The starting design was a 72-residue helical minibinder that rested its first two helices against a bacterial target, a methylated-DNA-[protein]-cysteine S-methyltransferase DNA binding domain-containing protein.

Target sequence: MPTVSPSIRQKIYALVSRIPEGTVATYGQIAERVGMGPRQVGRALAEMPKGVACPWHRVINARGEVSLRSGSKVAHLKQQRLLEREGVVFRNGRVDLEVYRWHPDV

Starting design: MSRRERLRRRFLRAIRRARAAATSPEDKRQFAALVRAKDDLGGSGGMTAEEFEALRVEAERLLRLFRRRAAQ

Here is the predicted structure of the unmutated complex.
Amino acid sequence: MPTVSPSIRQKIYALVSRIPEGTVATYGQIAERVGMGPRQVGRALAEMPKGVACPWHRVINARGEVSLRSGSKVAHLKQQRLLEREGVVFRNGRVDLEVYRWHPDV
Amino acid sequence: MSRRERLRRRFLRAIRRARAAATSPEDKRQFAALVRAKDDLGGSGGMTAEEFEALRVEAERLLRLFRRRAAQ
């Protein structure tokens, strides 16, 4: 089973750390910039060591939904609450990506 | 480019600026109401040119308000 290499993992964490408070990025946005697939990005964030100060909660799926930890409603609620404290609005479990998606290239 | 698309782009620029200026809890509550209004109109796919213009005016009002509060 291939793990994400340490250098790729560090690129993911560094990029995610640039997402501003009150904005979100999709797994695909991160994946494109680091040259990986969206599932590998999700895996790297899910396997992030304790003590790493990375705003993983700002990464959501392409439908605007929190989906970081599969099968865990508690983790989804925690992610949603973190984003709501930053001013991100959820409607029917989704974030309006036109309003909240990070555009790092502009 | 159509009038509707021009107004959609102006609206999106304004709402993103208001988002960025909303720093206090009160600012964020007022900004959230604007986002909900957009959602209630069916989002960008469901909004007319007139609706984009109306919500753009509101987004700009909120931006000025948030900036004034931040300057105090």

All structures, and all gains, losses and unchanged results, were estimated by computation rather than measured.

From the binder's first helix, R8, L12 and R16 met target E98, while I15 and R19 reached target V99. From the second, F31 and V35 covered a hydrophobic patch formed by target V89, V99 and Y100. Farther along, binder K38, D39 and D40 faced a charged region containing target R91 and D96.

## Mutant 1

The binder substitutions were R to K at position 19 and K to G at position 28. R19 had touched target T23 and Y100 and hydrogen-bonded to the V99 backbone; K28 had lain against target E86 and G87. Predicted binding was far weaker than for the starting design, which remained the running best. No reliable pose emerged. Lysine may have lacked arginine's reach, or glycine may have loosened the helix.

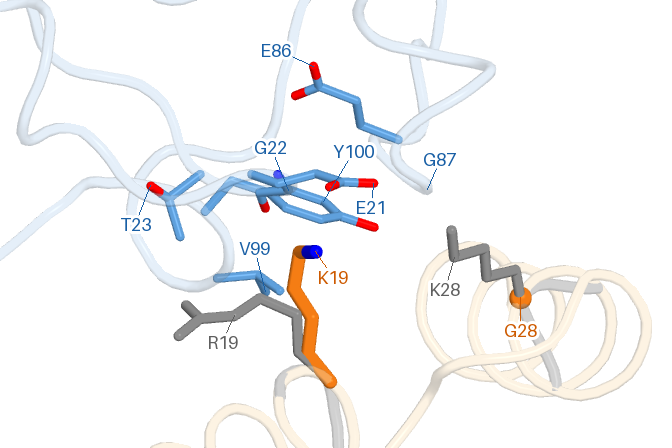
R to K at position 19 and K to G at position 28, overlaid on the earlier pose, with old side chains gray, new ones orange, and target residues including T23, E86 and Y100 blue. Each close-up shows one of several predicted models, with close polar atoms joined by dashes; the text follows the consensus of the predictions, so the two can differ.

## Mutant 2

This mutant combined K to Y at position 38 with D to P at position 39. K38 had formed salt bridges with target D96 and E98 and touched V99; D39 had contacted target R91, close to D96. The calculation favored the pair, which became the running best. Y38 and binder V35 made backbone hydrogen bonds to target R91, which P39 only grazed. At target E98, binder R16 gained a salt bridge and binder S44 lost a hydrogen bond. Relieving repulsion from target D96 may have contributed.

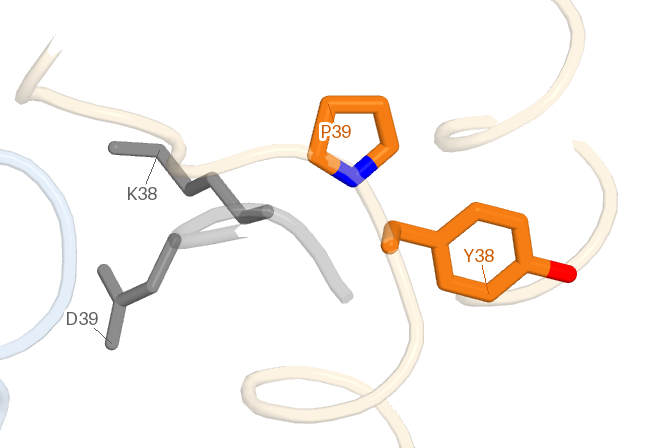
K to Y at position 38 and D to P at position 39, with the old binder overlaid on the new pose.

## Mutant 3

Three substitutions came together: I to Q at position 15, R to D at position 19 and R to K at position 36. On the target, I15 had touched V99; R19, T23, V99 and Y100; and R36, V89 and R91. The predicted effect was strongly negative. The binder could not be placed reliably, perhaps because glutamine suited valine poorly and aspartate faced an already acidic surface.

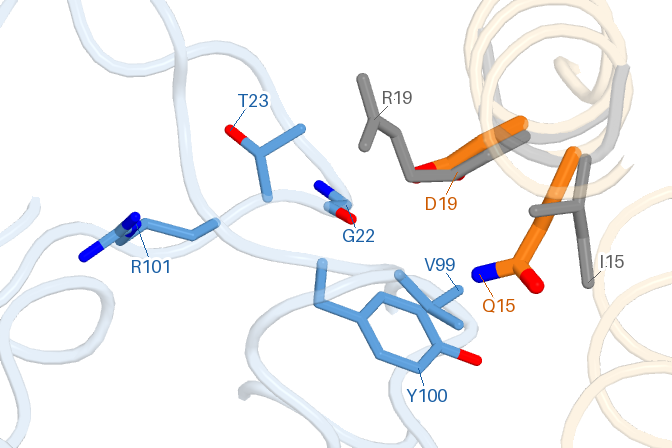
I to Q at position 15 and R to D at position 19, overlaid on the earlier pose near target T23, V99 and Y100.

## Mutant 4

Next came F to L at position 31 and A to V at position 37. F31 had covered target V99 and Y100, whereas A37 had only brushed target R91. The calculation heavily disfavored this mutant and found no convincing complex. Losing the aromatic ring was a plausible cause, though it was not tested alone.

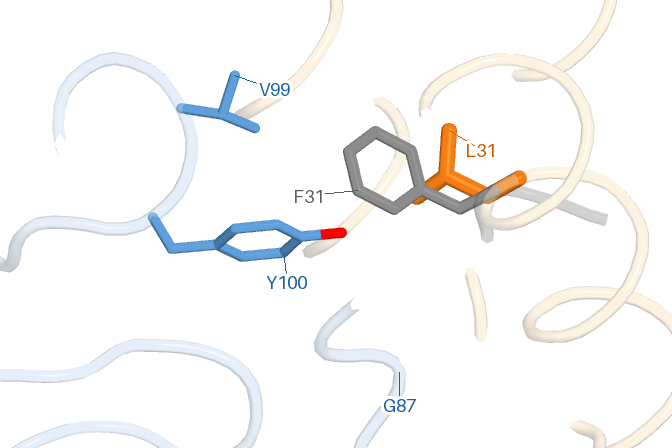
F to L at position 31, beside target G87, V99 and Y100.

## Mutant 5

The substitutions R to G at position 16 and R to V at position 19 replaced arginines that had hydrogen-bonded to the target backbone at E98 and V99, respectively. Predicted binding was much weaker, and the pose was uncertain. A likely reason was that neither replacement offered a side-chain hydrogen bond.

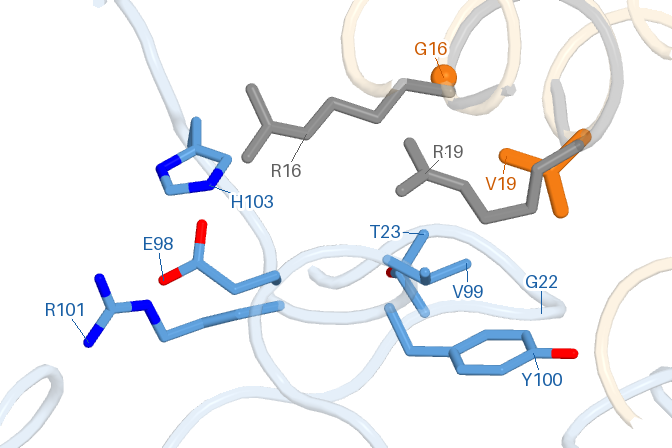
R to G at position 16 and R to V at position 19, overlaid on the earlier pose near target E98, V99 and Y100.

## Mutant 6

Here R to T at position 19 accompanied F to V at position 31. Both original residues had leaned on target Y100. The pair was predicted to impair binding severely. No dependable pose remained, suggesting that the shorter side chains left the tyrosine poorly covered.

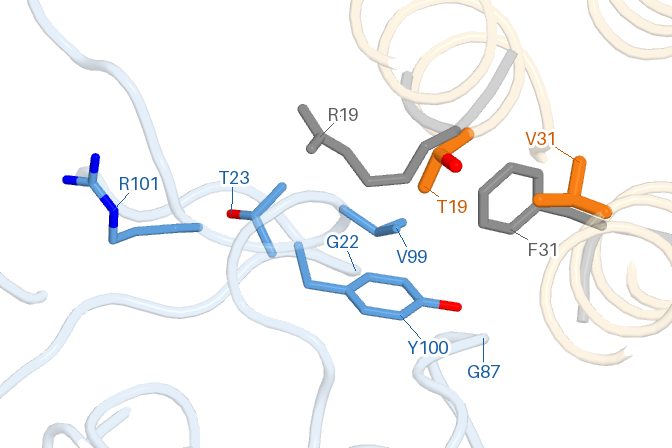
R to T at position 19 and F to V at position 31, beside target T23, V99 and Y100.

## Mutant 7

This mutant carried R to E at position 8, I to L at position 15 and K to P at position 28. R8 had paired with target E98, I15 had touched target V99, and K28 had met target E21 and E86. The predicted effect was large and negative, leaving the pose unresolved. Charge reversal and a proline within a helix were both plausible causes.

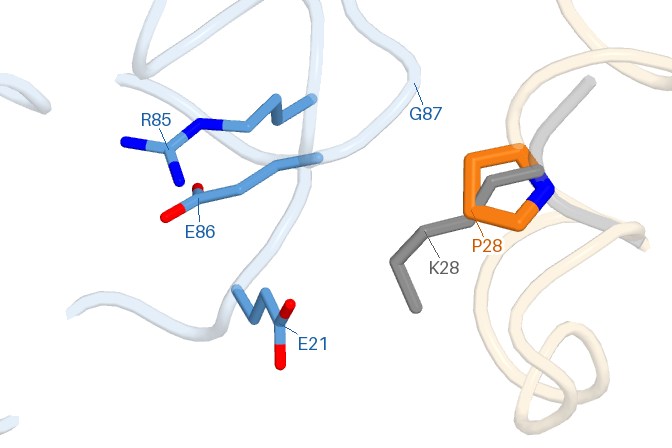
K to P at position 28, overlaid on the earlier pose near target E21, E86 and G87.

## Mutant 8

The single substitution R to L at position 16 replaced a residue that had engaged both the backbone and the carboxylate of target E98. Predicted binding was weaker. L16 settled against target V99, and binder K28 lost its salt bridge to target E21. The added nonpolar contact apparently did not repay the lost polar ones.

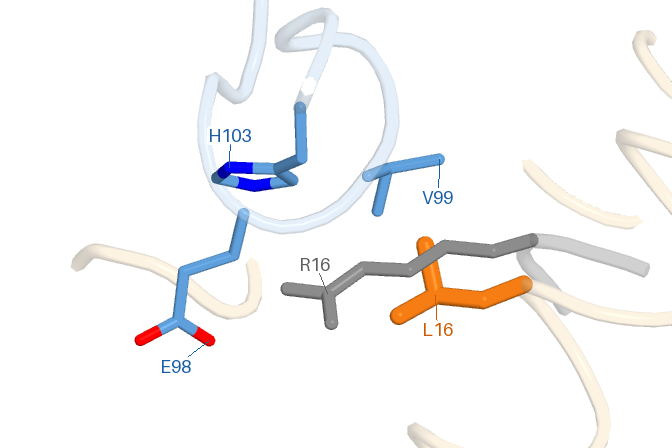
R to L at position 16, beside target E98, V99 and H103.

## Mutant 9

The substitution I to Y at position 15 changed a side chain that had rested on target V99. It was strongly disfavored by the calculation, with no trustworthy pose. Tyrosine was probably too bulky for the space.

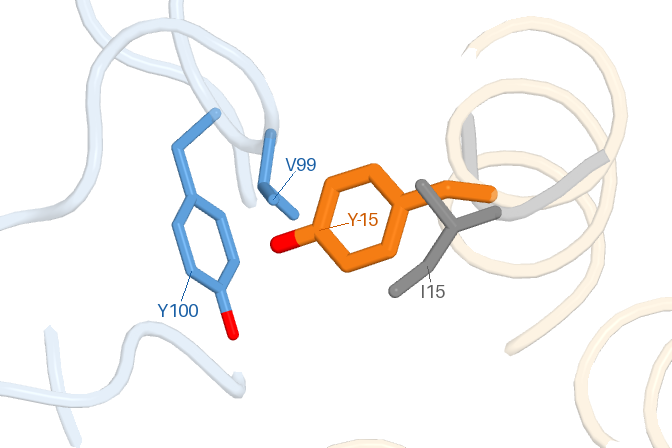
I to Y at position 15, overlaid on the earlier pose near target V99 and Y100.

## Mutant 10

The running best, still mutant 2, received A to Q at position 32. Alanine had scarcely reached target G87 and V89. The substitution was predicted to improve binding and was carried forward. Q32 lay against both residues and hydrogen-bonded to the target backbone at E84 and V88. Its length and amide group apparently let it fill a gap and satisfy exposed backbone groups.

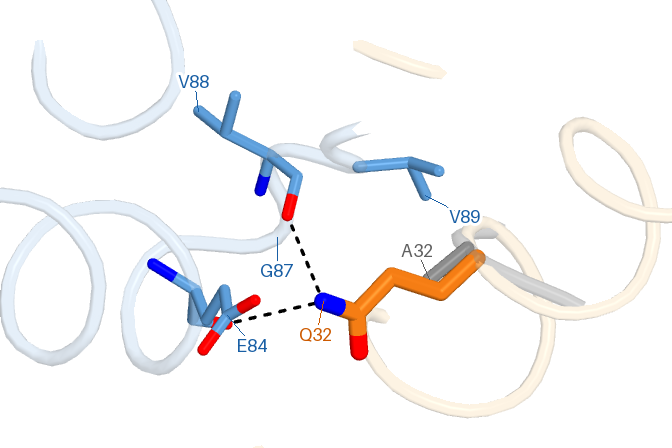
A to Q at position 32, beside target E84, G87, V88 and V89.

## Mutant 11

The substitutions were E to R at position 26, P to L at position 39 and G to D at position 43. P39 had grazed target R91; the others had made no lasting contact. Predicted binding was far stronger, and this became the running best. R26 stayed free, but L39 pressed against target R91 while D43 and binder D40 formed salt bridges with it. Binder V35 and Y38 lost their backbone hydrogen bonds, and Y38 met target V99. Complementing both the arginine's hydrocarbon stem and its charged tip probably helped, although no substitution was isolated.

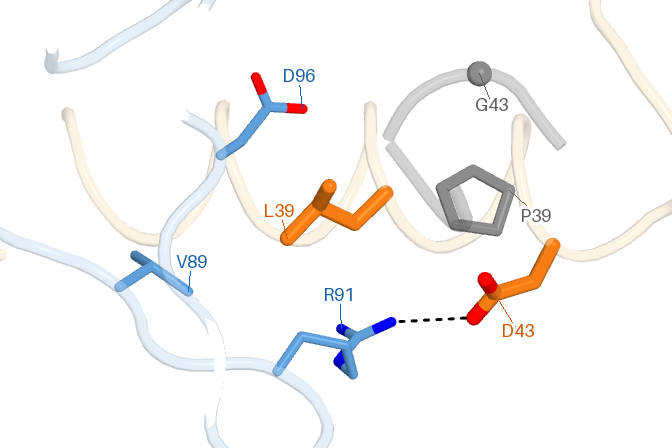
P to L at position 39 and G to D at position 43, beside target V89, R91 and D96.

## Mutant 12

The substitution V to A at position 57 lay in the binder's third helix, where valine had no persistent target contact. The predicted effect was negative. Alanine made none either, yet binder R16 lost its salt bridge to target E98, and binder Y38 left target V99. Direct contacts did not explain this; the binder's own packing may have shifted.

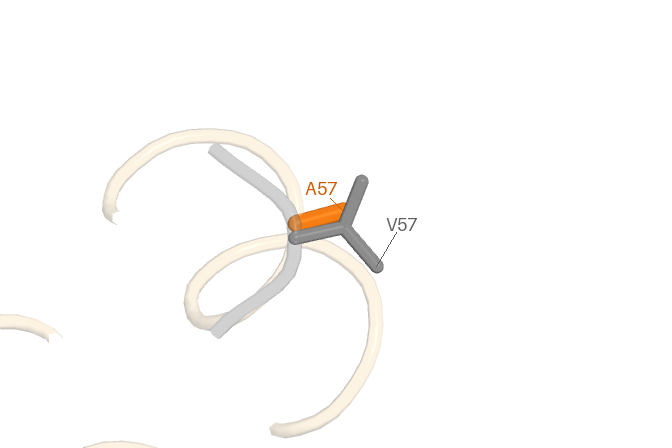
V to A at position 57 of the binder.

## Mutant 13

With V to L at position 35, a residue seated on target V89 and Y100 grew by one carbon. The change was predicted to impair binding greatly. L35 kept those contacts and added target V99, but binder Y38 lost that valine and binder R16 lost its salt bridge. Leucine may have crowded an already close fit.

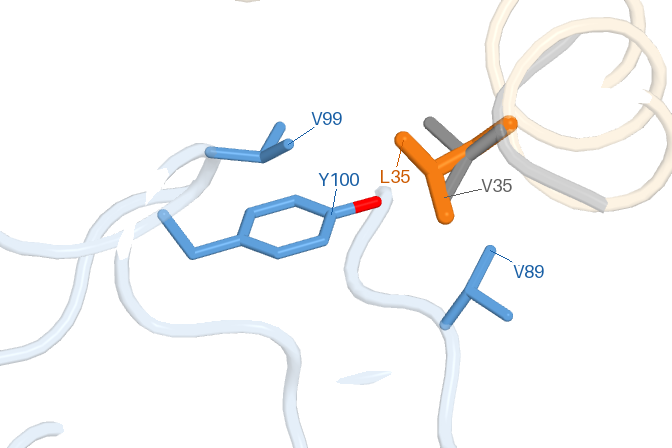
V to L at position 35, beside target V89, V99 and Y100.

## Mutant 14

This mutant joined K to Y at position 28 with R to I at position 36. K28 had formed a salt bridge with target E21 and touched E86 and G87; R36 had contacted target V89. The calculation disfavored the pair. Both replacements kept the same neighbors, but Y28 offered target E21 only a hydrogen bond, and binder R16 lost its salt bridge. Removing two positive charges may have reduced attraction to this acidic site.

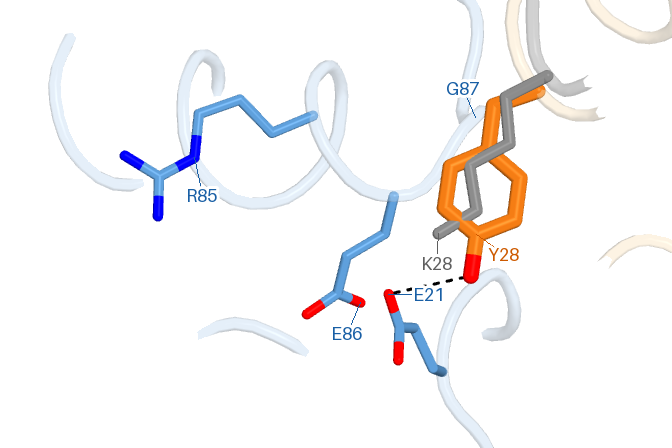
K to Y at position 28, beside target E21, E86 and G87.

## Mutant 15

The substitution D to E at position 40 lengthened a side chain that had formed a salt bridge with target R91. Predicted binding was weaker. E40 hardly touched the arginine, suggesting that the placement of the charge mattered as well as its sign.

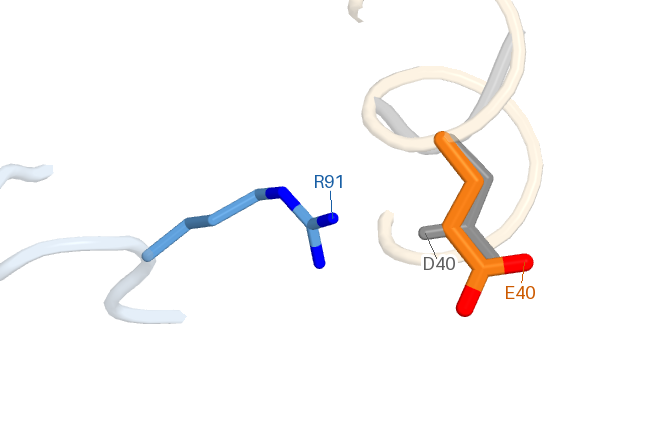
D to E at position 40, beside target R91.

## Mutant 16

Here R to D at position 19 was made alone, at the residue contacting target T23, Y100 and the V99 backbone. The predicted effect was sharply negative, and no credible pose was found. Aspartate presumably lacked the reach and hydrogen-bond donors required. Losing this arginine could therefore have contributed in mutants 1, 3, 5 and 6.

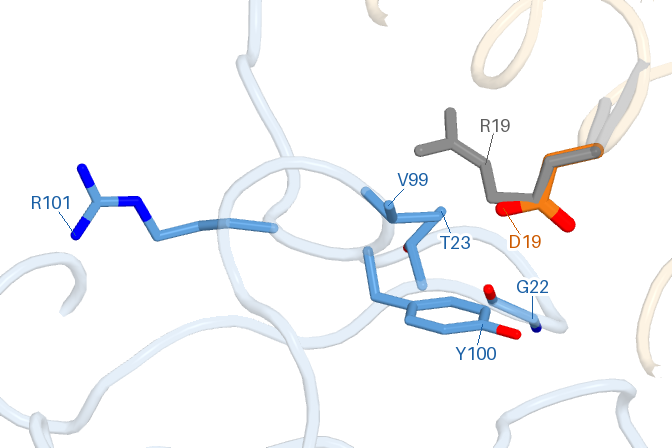
R to D at position 19, overlaid on the earlier pose near target T23, V99 and Y100.

## Mutant 17

The substitutions D to S at position 27 and A to K at position 37 changed residues without sustained target contacts. The predicted effect was positive, and this mutant replaced mutant 11 as the running best. Neither new residue engaged the target, although binder L39 gained contact with target D96. The contacts gave no clear explanation; a more positive binder may have suited the acidic site.

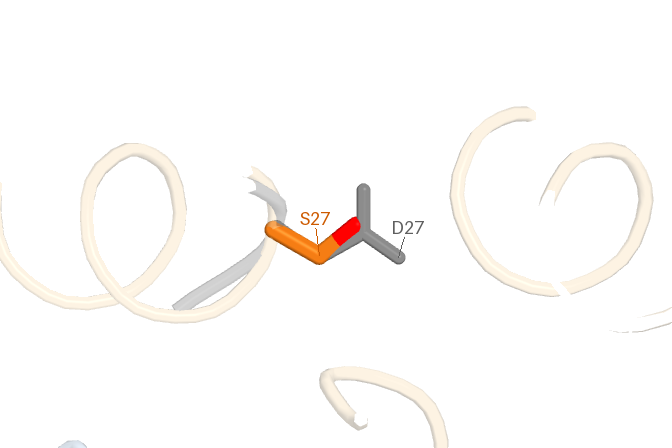
D to S at position 27 of the binder.

## The resulting design

Mutant 17 was the overall best, with predicted binding far stronger than at the start and a confidently modelled interface. It accumulated the substitutions of mutants 2, 10, 11 and 17, with leucine superseding proline at position 39.

Final design: MSRRERLRRRFLRAIRRARAAATSPRSKRQFQALVRKYLDLGDSGGMTAEEFEALRVEAERLLRLFRRRAAQ

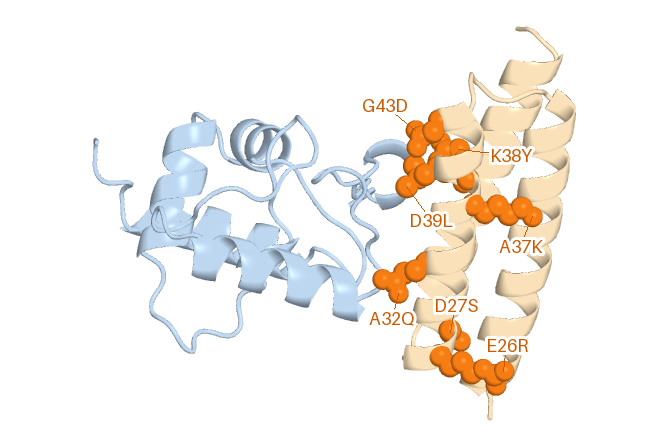
The final complex, with the target pale blue, the binder pale orange and side chains that differ from the start as orange spheres.

The predictions favored a binder that covered target V89, V99 and Y100 with closely fitted side chains: I15, V35 and the aromatic F31 and Y38. Around that patch, they favored long polar residues reaching the target backbone, namely R16, Q32 and especially R19. Complementary charges completed the interface, with binder R8 and R16 at target E98, binder K28 at target E21, and binder D40 and D43 joining the nonpolar L39 around target R91.

The changes to avoid, according to the calculation, were added bulk at binder positions 15 and 35, loss of arginine at 16 or 19, a longer acid at 40, and alanine at 57, away from the interface. Shrinking F31 or removing the positive charge at 8 or 28 was also disfavored, though only in combination with other substitutions.